Researcher: The target is an acyl carrier protein from Bacteroidota: MKEELLYKIAEILEEDEITIEDELNGFDEWDSLTGLSIIALVDSEYNKTLSNEQIKQFVTVGDLVAFILE

The starting antibody Fv, numbered sequentially along each chain, is: VH: EVQLVQSGAEVKKPGESLKISCKGSGYNLRVSWVGWVRQMPGEGLEWLGIIDFDYSTAKYSPSFQGQVTISVDKSINTAYLHWSSLKASDTAMYFCARVREIYRRGGSIPTSFEPWGQGTLVTVSS VL: EIQMTQSPSTLSASVGDRVTITCRASQSNSLSLAWYQQKPGKAPKLLIYKASILQSGVPSRFSASGSGTEFTLTISGLQPDDFATYYCQQFEDYLAAFGQGTKVEIK

Folding the sequences together gives this model.
């Protein structure tokens, strides 16, 4: 569950590996487009609604993952 | 700031049970593994076991299998170390620590313990 | 299972010295090898992870390397704050083991 989600986030961010301590703003690919991709992932595969406002509040990958898996 | 805060020091008698807590603050342990390590007076570090917070699945050192239980309470972001019957030789400092990981194609890889709890001194004497 | 051998067990050194601690691991997996510093009465402090990556906030006089099953921690220009016990640690999957420790004492 957690590992599969992290792998999908890494793919969206075009990263070979990722850690939960990584800051989202530290990724070159972290932008509005990848944010929308994550919103779509969360809606389709985790049955959760994630707004643009919420996604901008997360600091780390771990913050994002913890929210999604609640 | 990410911290692990452990329950306070304990003085016990042989045969008594023990339950030590390790509460995460500034970080949700749900996305991490937590390990337990002990250190007897004047001795080195001994790994006791580790637990995946998400699945609540524990793995134990072969040396301590059957003597200790590791569990979690996700609702309060807390891991526990439980001993059912203490011996005098269990006198030690007990630490919890978060496992850091990298996630890549092929799965997750643990890399280190960070951060560590402050430690819980347990003294077992008659 | 996981066996870790550290050498030396005790090391006497002076401020300014270059010291090297060796750890022999049971398997060749540098991604899961870490080094810790511990002072009496304190929790261990992470120094190095993934065999060679310096943890944030750790002075650059600490460095580490290794290949195969042999790993080293080096302190270049030993400082008073560095007199402590040092441990290597490895994961095999999610099973862990520590070396027995190396105490660095003032000469």
């Amino acid at each position: 569950m957690k590992e599969e989600l992290l792998y999908k986030i890494a793919e969206i961010l075009e990263e070979d590996e990722i850690t939960i301590e990584d800051e989202l703003n530290g990724f070159d690919e972290w932008d509005s487009l990848t944010g929308l991709s994550i919103i779509a992932l969360v809606d389709s595969e985790y049955n959760k609604t994630l707004s643009n406002e919420q996604i901008k509040q997360f600091v780390t990958v771990g913050d994002l993952v913890a929210f999604i898996l609640e | 700031e990410v911290q692990l805060v452990q329950s306070g020091a304990e003085v016990k008698k042989p045969g008594e049970s023990l339950k030590i807590s390790c509460k995460g603050s500034g970080y949700n342990l749900r996305v991490s593994w937590v390990g337990w390590v002990r250190q007897m007076p004047g001795e080195g570090l001994e790994w006791l076991g580790i637990i995946d917070f998400d699945y609540s699945t524990a793995k134990y050192s072969p040396s301590f299998q059957g003597q200790v239980t590791i569990s979690v309470d996700k609702s309060i972001n807390t891991a526990y170390l439980h001993w059912s019957s203490l011996k005098a030789s269990d006198t030690a400092m007990y630490f919890c620590a978060r496992v850091r990981e990298i996630y890549r194609r092929g799965g997750s890889i643990p890399t280190s313990f960070e951060p560590w709890g402050q430690g819980t001194l347990v003294t077992v004497s008659s | 299972e996981i066996q870790m051998t550290q050498s030396p067990s005790t090391l006497s050194a002076s401020v300014g010295d270059r010291v090297t601690i060796t750890c022999r691991a049971s398997q060749s997996n540098s991604l899961s090898l870490a080094w810790y510093q511990q002072k009496p009465g304190k929790a261990p402090k992470l120094l190095i992870y993934k065999a060679s990556i310096l943890q944030s906030g750790v002075p650059s006089r600490f460095s580490a390397s290794g290949s195969g099953t042999e790993f080293t921690l080096t302190i270049s220009g030993l400082q008073p704050d560095d007199f402590a016990t040092y441990y290597c640690q490895q994961f095999e999957d999610y099973l862990a083991a520590f070396g027995q420790g190396t105490k660095v004492e003032i000469k």

Modeller: Every structure and outcome here is a prediction, with no measured affinity behind it.

Researcher: What happens with phenylalanine in place of heavy Asn28, in CDR-H1?

Modeller: The edit is predicted to stabilize the complex, giving us the current lead. The asparagine lay against target Ala66, whereas the ring settles on target Ile20 and heavy Tyr27 takes over Ala66. Covering a hydrophobic isoleucine with an aromatic side chain plausibly explains the gain.

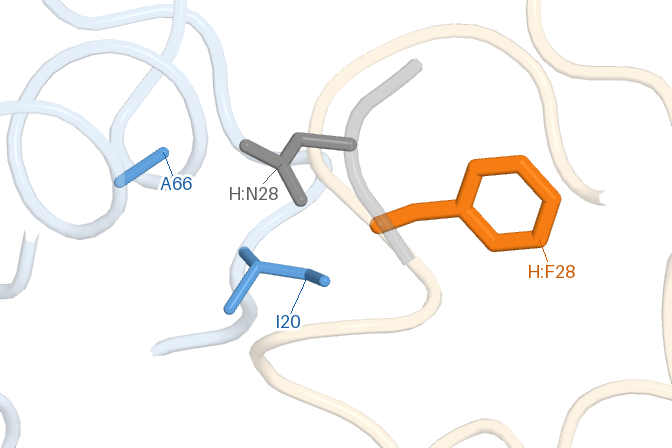
Phenylalanine in place of heavy Asn28, with the old side chain gray, the new one orange, and target Ile20 and Ala66 blue. Throughout, dashed lines are the polar contacts of just the one model drawn; a bond that most other predictions lack is treated as absent in the text.

Researcher: Next come aspartate in place of heavy Tyr55, leucine in place of heavy Tyr103, glutamate in place of light Ser30 and serine in place of light Asp93.

Modeller: Together they score below the current lead. Heavy 55 loses its hydrogen bond to the backbone of target Met1. In CDR-H3, heavy Leu103 keeps the backbone pairing with target Ile18 and reaches Tyr7, but gives up Lys2 and Glu3. Neither light position makes steady contact before or after. No single edit can be blamed.

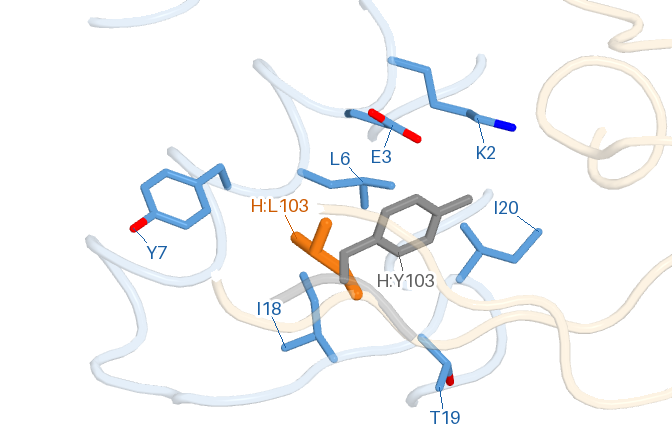
Leucine in place of heavy Tyr103, with target Lys2, Glu3, Leu6, Tyr7 and Ile18.

Researcher: How about isoleucine in place of heavy Val31 and arginine in place of heavy Gly107?

Modeller: This pair outperforms in silico and is carried forward. Heavy Ile31 preserves a backbone hydrogen bond to target Lys2 and adds nonpolar contact with Ile20 and Val65. Heavy Arg107 only grazes target Glu3, where glycine had no steady contact. Better hydrophobic filling is a reasonable guess, though the edits aren't separated.

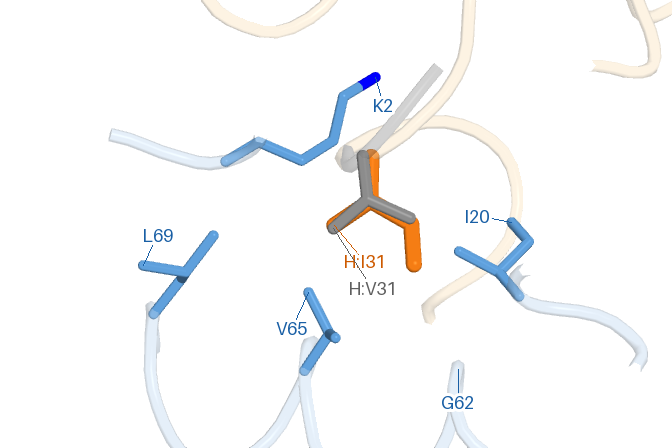
Isoleucine in place of heavy Val31, with target Lys2, Ile20 and Val65.

Researcher: Now take leucine in place of heavy Ser32, glutamine in place of heavy Glu101, alanine in place of heavy Gly106 and arginine in place of light Lys50.

Modeller: They are predicted to be very harmful, and no reliable binding arrangement emerges. In the current lead, heavy Glu101 forms a salt bridge with target Lys2, as light Lys50 does with target Glu17. Heavy Ser32 and Gly106 only brush the surface. Lost charge or crowding could matter, but there are no dependable new contacts to judge by.

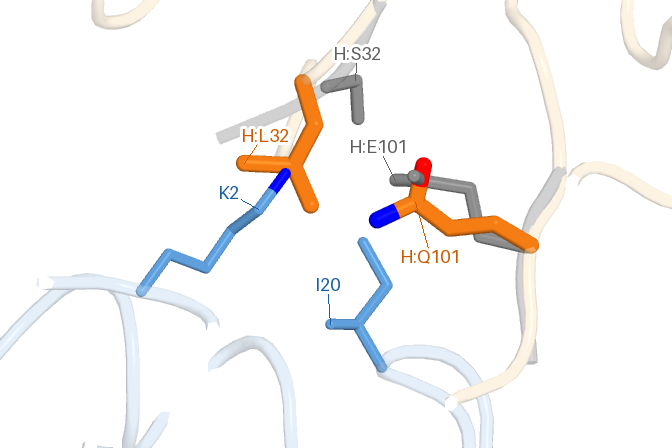
Glutamine in place of heavy Glu101 and leucine in place of heavy Ser32, overlaid on the earlier pose with target Lys2 and Ile20.

Researcher: And histidine in place of heavy Arg100, with tryptophan in place of heavy Tyr103?

Modeller: That scores far below the current lead. The histidine hydrogen-bonds to target Glu21, which arginine only skimmed. The tryptophan keeps target Leu6 and Ile18 but trades Lys2 for Glu3. Removing a positive charge beside an acidic surface, or adding bulk, may cost something, but the contacts don't explain so large a drop.

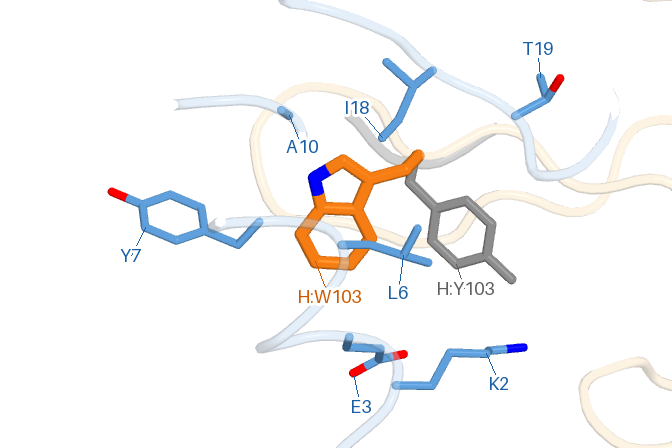
Tryptophan in place of heavy Tyr103, with target Lys2, Glu3, Leu6 and Ile18.

Researcher: What about valine in place of heavy Ile31 and threonine in place of heavy Gly106?

Modeller: The variant underperforms in silico. Valine touches target Ala66 but lets go of Ile20 and Val65. Threonine sits more fully against target Tyr7, while heavy Arg105 and Ser108 lose hydrogen bonds to target Asp16 and Glu3. Either poorer filling or a disturbed CDR-H3 could be responsible.

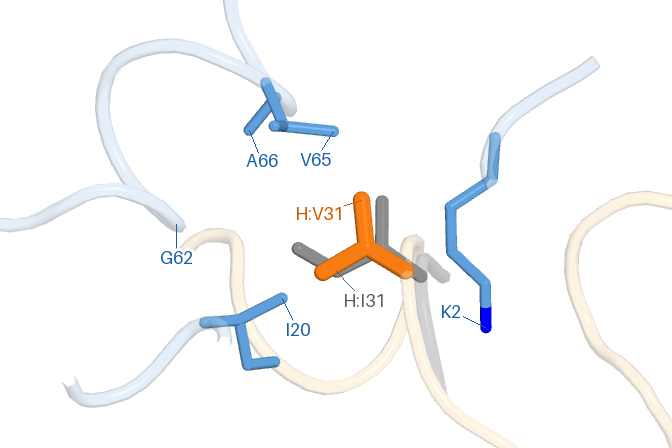
Valine in place of heavy Ile31, with target Ile20, Val65 and Ala66.

Researcher: Does lysine in place of heavy Arg30 matter?

Modeller: It is predicted to be harmless, scoring about level, so the current lead stays. The arginine's hydrogen bond to the backbone of target Ala66 disappears and lysine finds no steady partner, suggesting that bond contributes little.

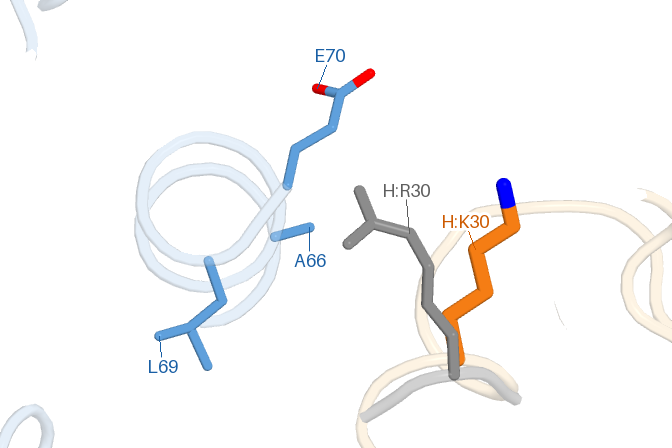
Lysine in place of heavy Arg30, with target Ala66, Leu69 and Glu70.

Researcher: The next step has arginine in place of heavy Tyr27 and, in CDR-H2, tyrosine in place of heavy Asp54.

Modeller: These are predicted to be helpful and join the current lead. Heavy 27 exchanges hydrogen bonds to target Thr60 and Asp63 for a salt bridge with Glu70, lying along Ala66 and Phe67. Heavy 54, previously without steady contact, now rests against target Lys2 and Leu69. Charge pairing and broader coverage may both help, even though heavy Glu101 and Tyr103 lose their bonds to target Lys2.

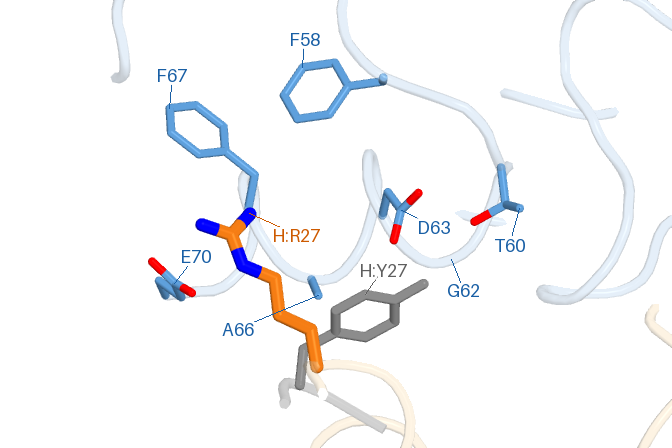
Arginine in place of heavy Tyr27, with target Thr60, Asp63, Ala66, Phe67 and Glu70.

Researcher: What does leucine in place of heavy Tyr103 do alone?

Modeller: It is predicted to destabilize the complex. Leucine retains target Leu6 and Ile18 and adds Tyr7, and heavy Glu101 regains its salt bridge. However, heavy Tyr54 leaves target Lys2, and heavy Tyr55 loses a hydrogen bond to target Glu3. In this setting, the cost may lie with those neighbours.

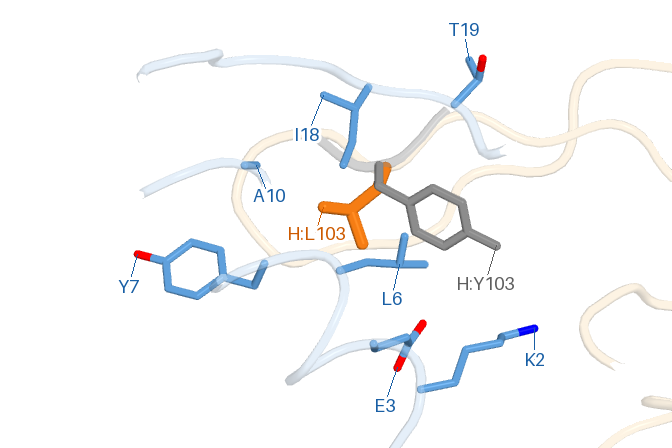
Leucine in place of heavy Tyr103, with target Leu6, Tyr7 and Ile18.

Researcher: And leucine in place of heavy Ser108, also in CDR-H3?

Modeller: The current lead scores above this variant. Serine just brushed the target, whereas leucine lies against target Lys2, Glu3 and Leu6, with a backbone hydrogen bond to Glu3. Yet the same heavy Tyr54 and Tyr55 contacts vanish, so the loops may be competing for this end of the helix.

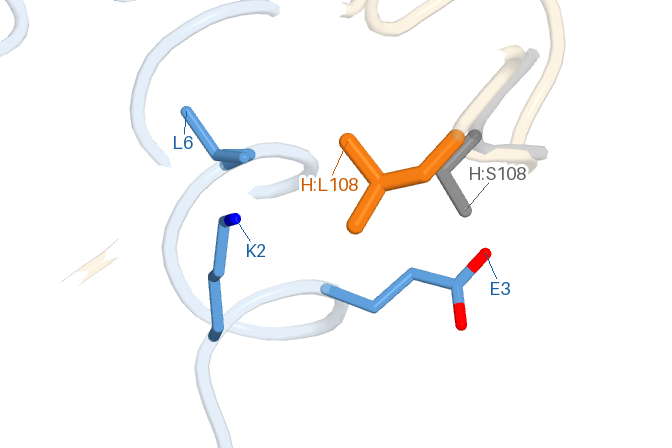
Leucine in place of heavy Ser108, with target Lys2, Glu3 and Leu6.

Researcher: Suppose we have serine in place of heavy Phe28, with leucine in place of heavy Tyr103.

Modeller: That underperforms badly in silico. The phenylalanine spanned target Ile20, Glu21, Thr60, Gly62 and Asp63, but serine reaches only Gly62. Leucine keeps tyrosine's contacts, although heavy Arg104 and Arg105 lose salt bridges to target Glu17 and Asp16. Since the leucine alone cost less, losing the ring probably deepens the drop.

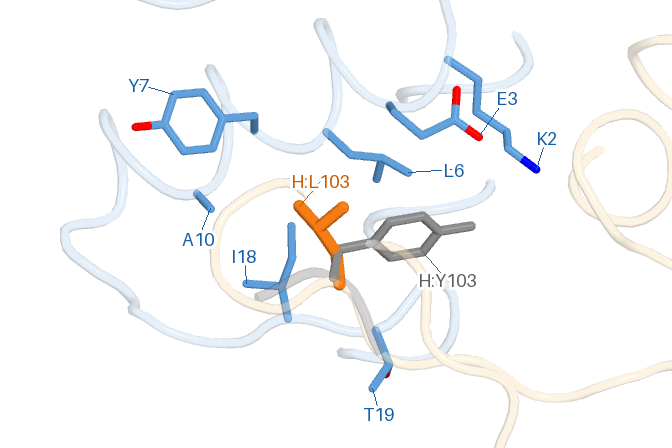
Leucine in place of heavy Tyr103, with target Leu6, Tyr7 and Ile18.

Researcher: What of aspartate in place of heavy Arg27 and methionine in place of heavy Phe28?

Modeller: They are predicted to be roughly neutral and aren't kept. Methionine covers the ring's patch except for target Asp63, suggesting another large hydrophobic side chain can serve. Aspartate loses the salt bridge to target Glu70 and hardly reaches Ala66, so that bridge looks dispensable, unless the edits offset each other.

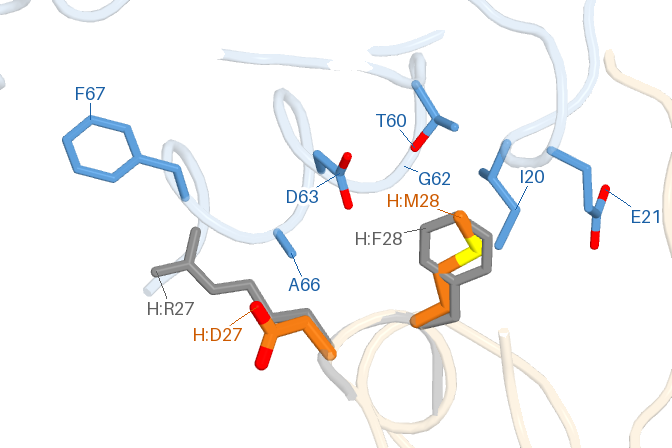
Methionine in place of heavy Phe28 and aspartate in place of heavy Arg27, with target Ile20, Thr60, Asp63 and Ala66.

Researcher: How do arginine in place of heavy Asp52 and arginine in place of light Lys50 fare?

Modeller: They are predicted to destabilize the complex severely. Heavy Asp52 paired with target Lys2 while sitting near Glu3. Arginine reverses this, pairing with Glu3 and facing the like charge of Lys2, and heavy Tyr54 and Tyr55 lose contacts there. Light 50 keeps its bridge to target Glu17, so I suspect the charge reversal, though it isn't isolated.

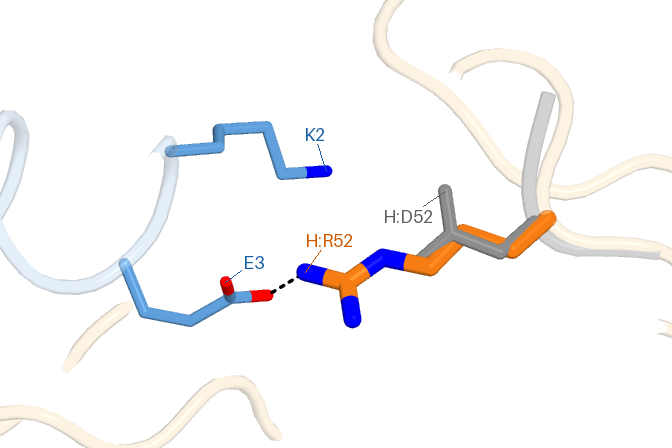
Arginine in place of heavy Asp52, with target Lys2 and Glu3.

Researcher: Consider this heavy-chain step: aspartate in place of Tyr55, glutamate in place of Arg98, leucine in place of Tyr103 and leucine in place of Ser108.

Modeller: The combination scores above the current lead and replaces it. Heavy 55 gives up hydrogen bonds to target Lys2 and Glu3, and heavy 98 its salt bridge to target Glu21. Heavy Leu103 covers target Leu6, Tyr7 and Ile18, heavy Leu108 lies against target Lys2 and Glu3, and heavy Glu101 pairs with Lys2 again. Each leucine hurt alone, so context matters. Perhaps they fit better together once heavy Tyr55 is gone, but the contacts don't settle it.

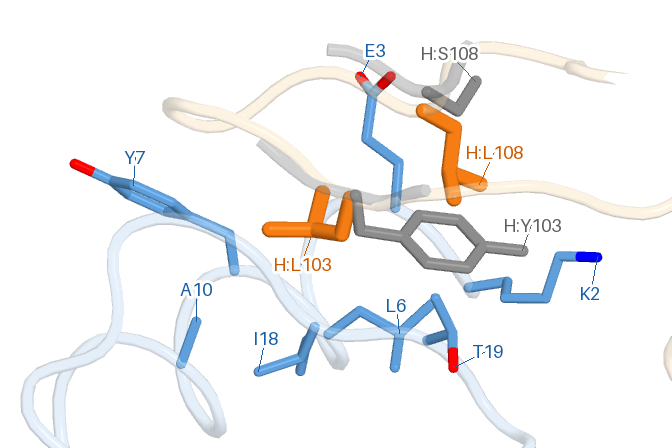
Leucines in place of heavy Tyr103 and Ser108, with target Lys2, Glu3, Leu6, Tyr7 and Ile18.

Researcher: What follows from valine in place of heavy Ile31 and glutamate in place of heavy Ser32?

Modeller: The pair is predicted to be strongly harmful. Valine holds target Val65 but loses Ile20 and Ala66. Where serine made only glancing contact, glutamate presses on target Ile20 and approaches the negative Glu21. Thinner packing and charge repulsion may both contribute.

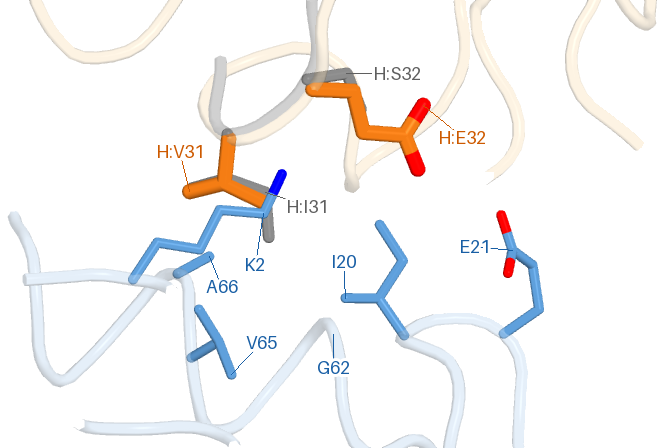
Valine in place of heavy Ile31 and glutamate in place of heavy Ser32, with target Ile20, Glu21, Val65 and Ala66.

Researcher: And asparagine in place of heavy Arg104?

Modeller: It scores about the same, and the current lead is unchanged. The salt bridge to target Glu17 becomes a hydrogen bond, so a neutral polar partner seems sufficient here.

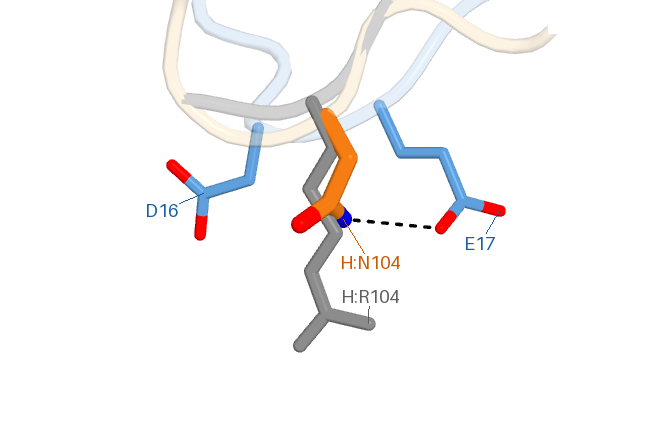
Asparagine in place of heavy Arg104, with target Asp16 and Glu17.

Researcher: What about proline in place of heavy Ser32 and glycine in place of heavy Ile102?

Modeller: They score far below the current lead, with no trustworthy placement on the target. Heavy Ile102 had rested against target Glu17 and Thr19, while heavy Ser32 skimmed target Lys2 and Ile20. Glycine removes a side chain and proline constrains the backbone, so either could upset the loops.

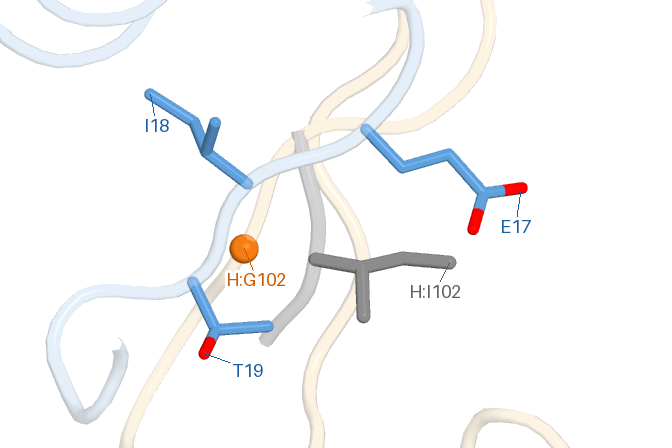
Glycine in place of heavy Ile102, with target Glu17, Ile18 and Thr19.

Researcher: Which design comes out best overall?

Modeller: The one completed by heavy Asp55, Glu98, Leu103 and Leu108, which also carries heavy Arg27, Phe28, Ile31, Tyr54 and Arg107. It scores far above the start, with a confidently predicted interface: VH: EVQLVQSGAEVKKPGESLKISCKGSGRFLRISWVGWVRQMPGEGLEWLGIIDFYDSTAKYSPSFQGQVTISVDKSINTAYLHWSSLKASDTAMYFCAEVREILRRGRLIPTSFEPWGQGTLVTVSS VL: EIQMTQSPSTLSASVGDRVTITCRASQSNSLSLAWYQQKPGKAPKLLIYKASILQSGVPSRFSASGSGTEFTLTISGLQPDDFATYYCQQFEDYLAAFGQGTKVEIK

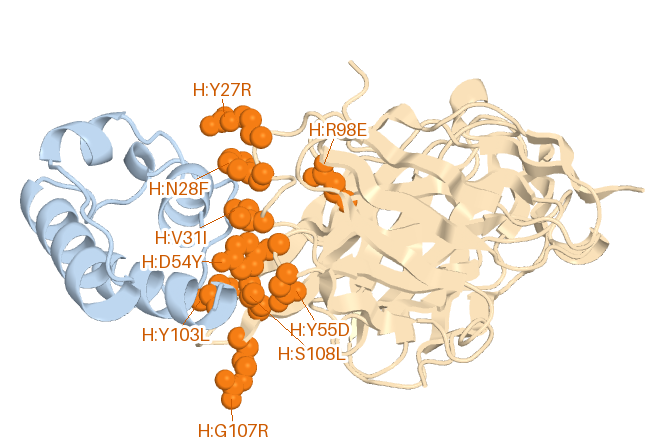
The final complex, with the target pale blue, the binder pale orange and side chains that differ from the start as orange spheres.

Researcher: So what does this target want from a binder?

Modeller: The predictions favor hydrophobic cover around target Ile20, Val65 and Ala66, from a large side chain at heavy 28 and isoleucine at heavy 31, with heavy Tyr54 against target Leu69. In CDR-H3, heavy Ile102 rests on target Glu17 and Thr19, and heavy 103 pairs backbones with target Ile18 while covering Leu6. Leucines at heavy 103 and 108 are favored only together, alongside heavy Asp55 and Glu98.

Around this core, heavy Glu101 meets target Lys2, while heavy Arg27, heavy Arg100 and light Lys50 meet target Asp63, Glu21 and Glu17. Not every salt bridge is needed, as heavy 27 and 104 suggest. The predictions argue against a small polar residue at heavy 28 and, judging only from combined edits, against replacing heavy Ser32, stripping heavy Ile102 or putting a positive charge at heavy 52 beside target Lys2.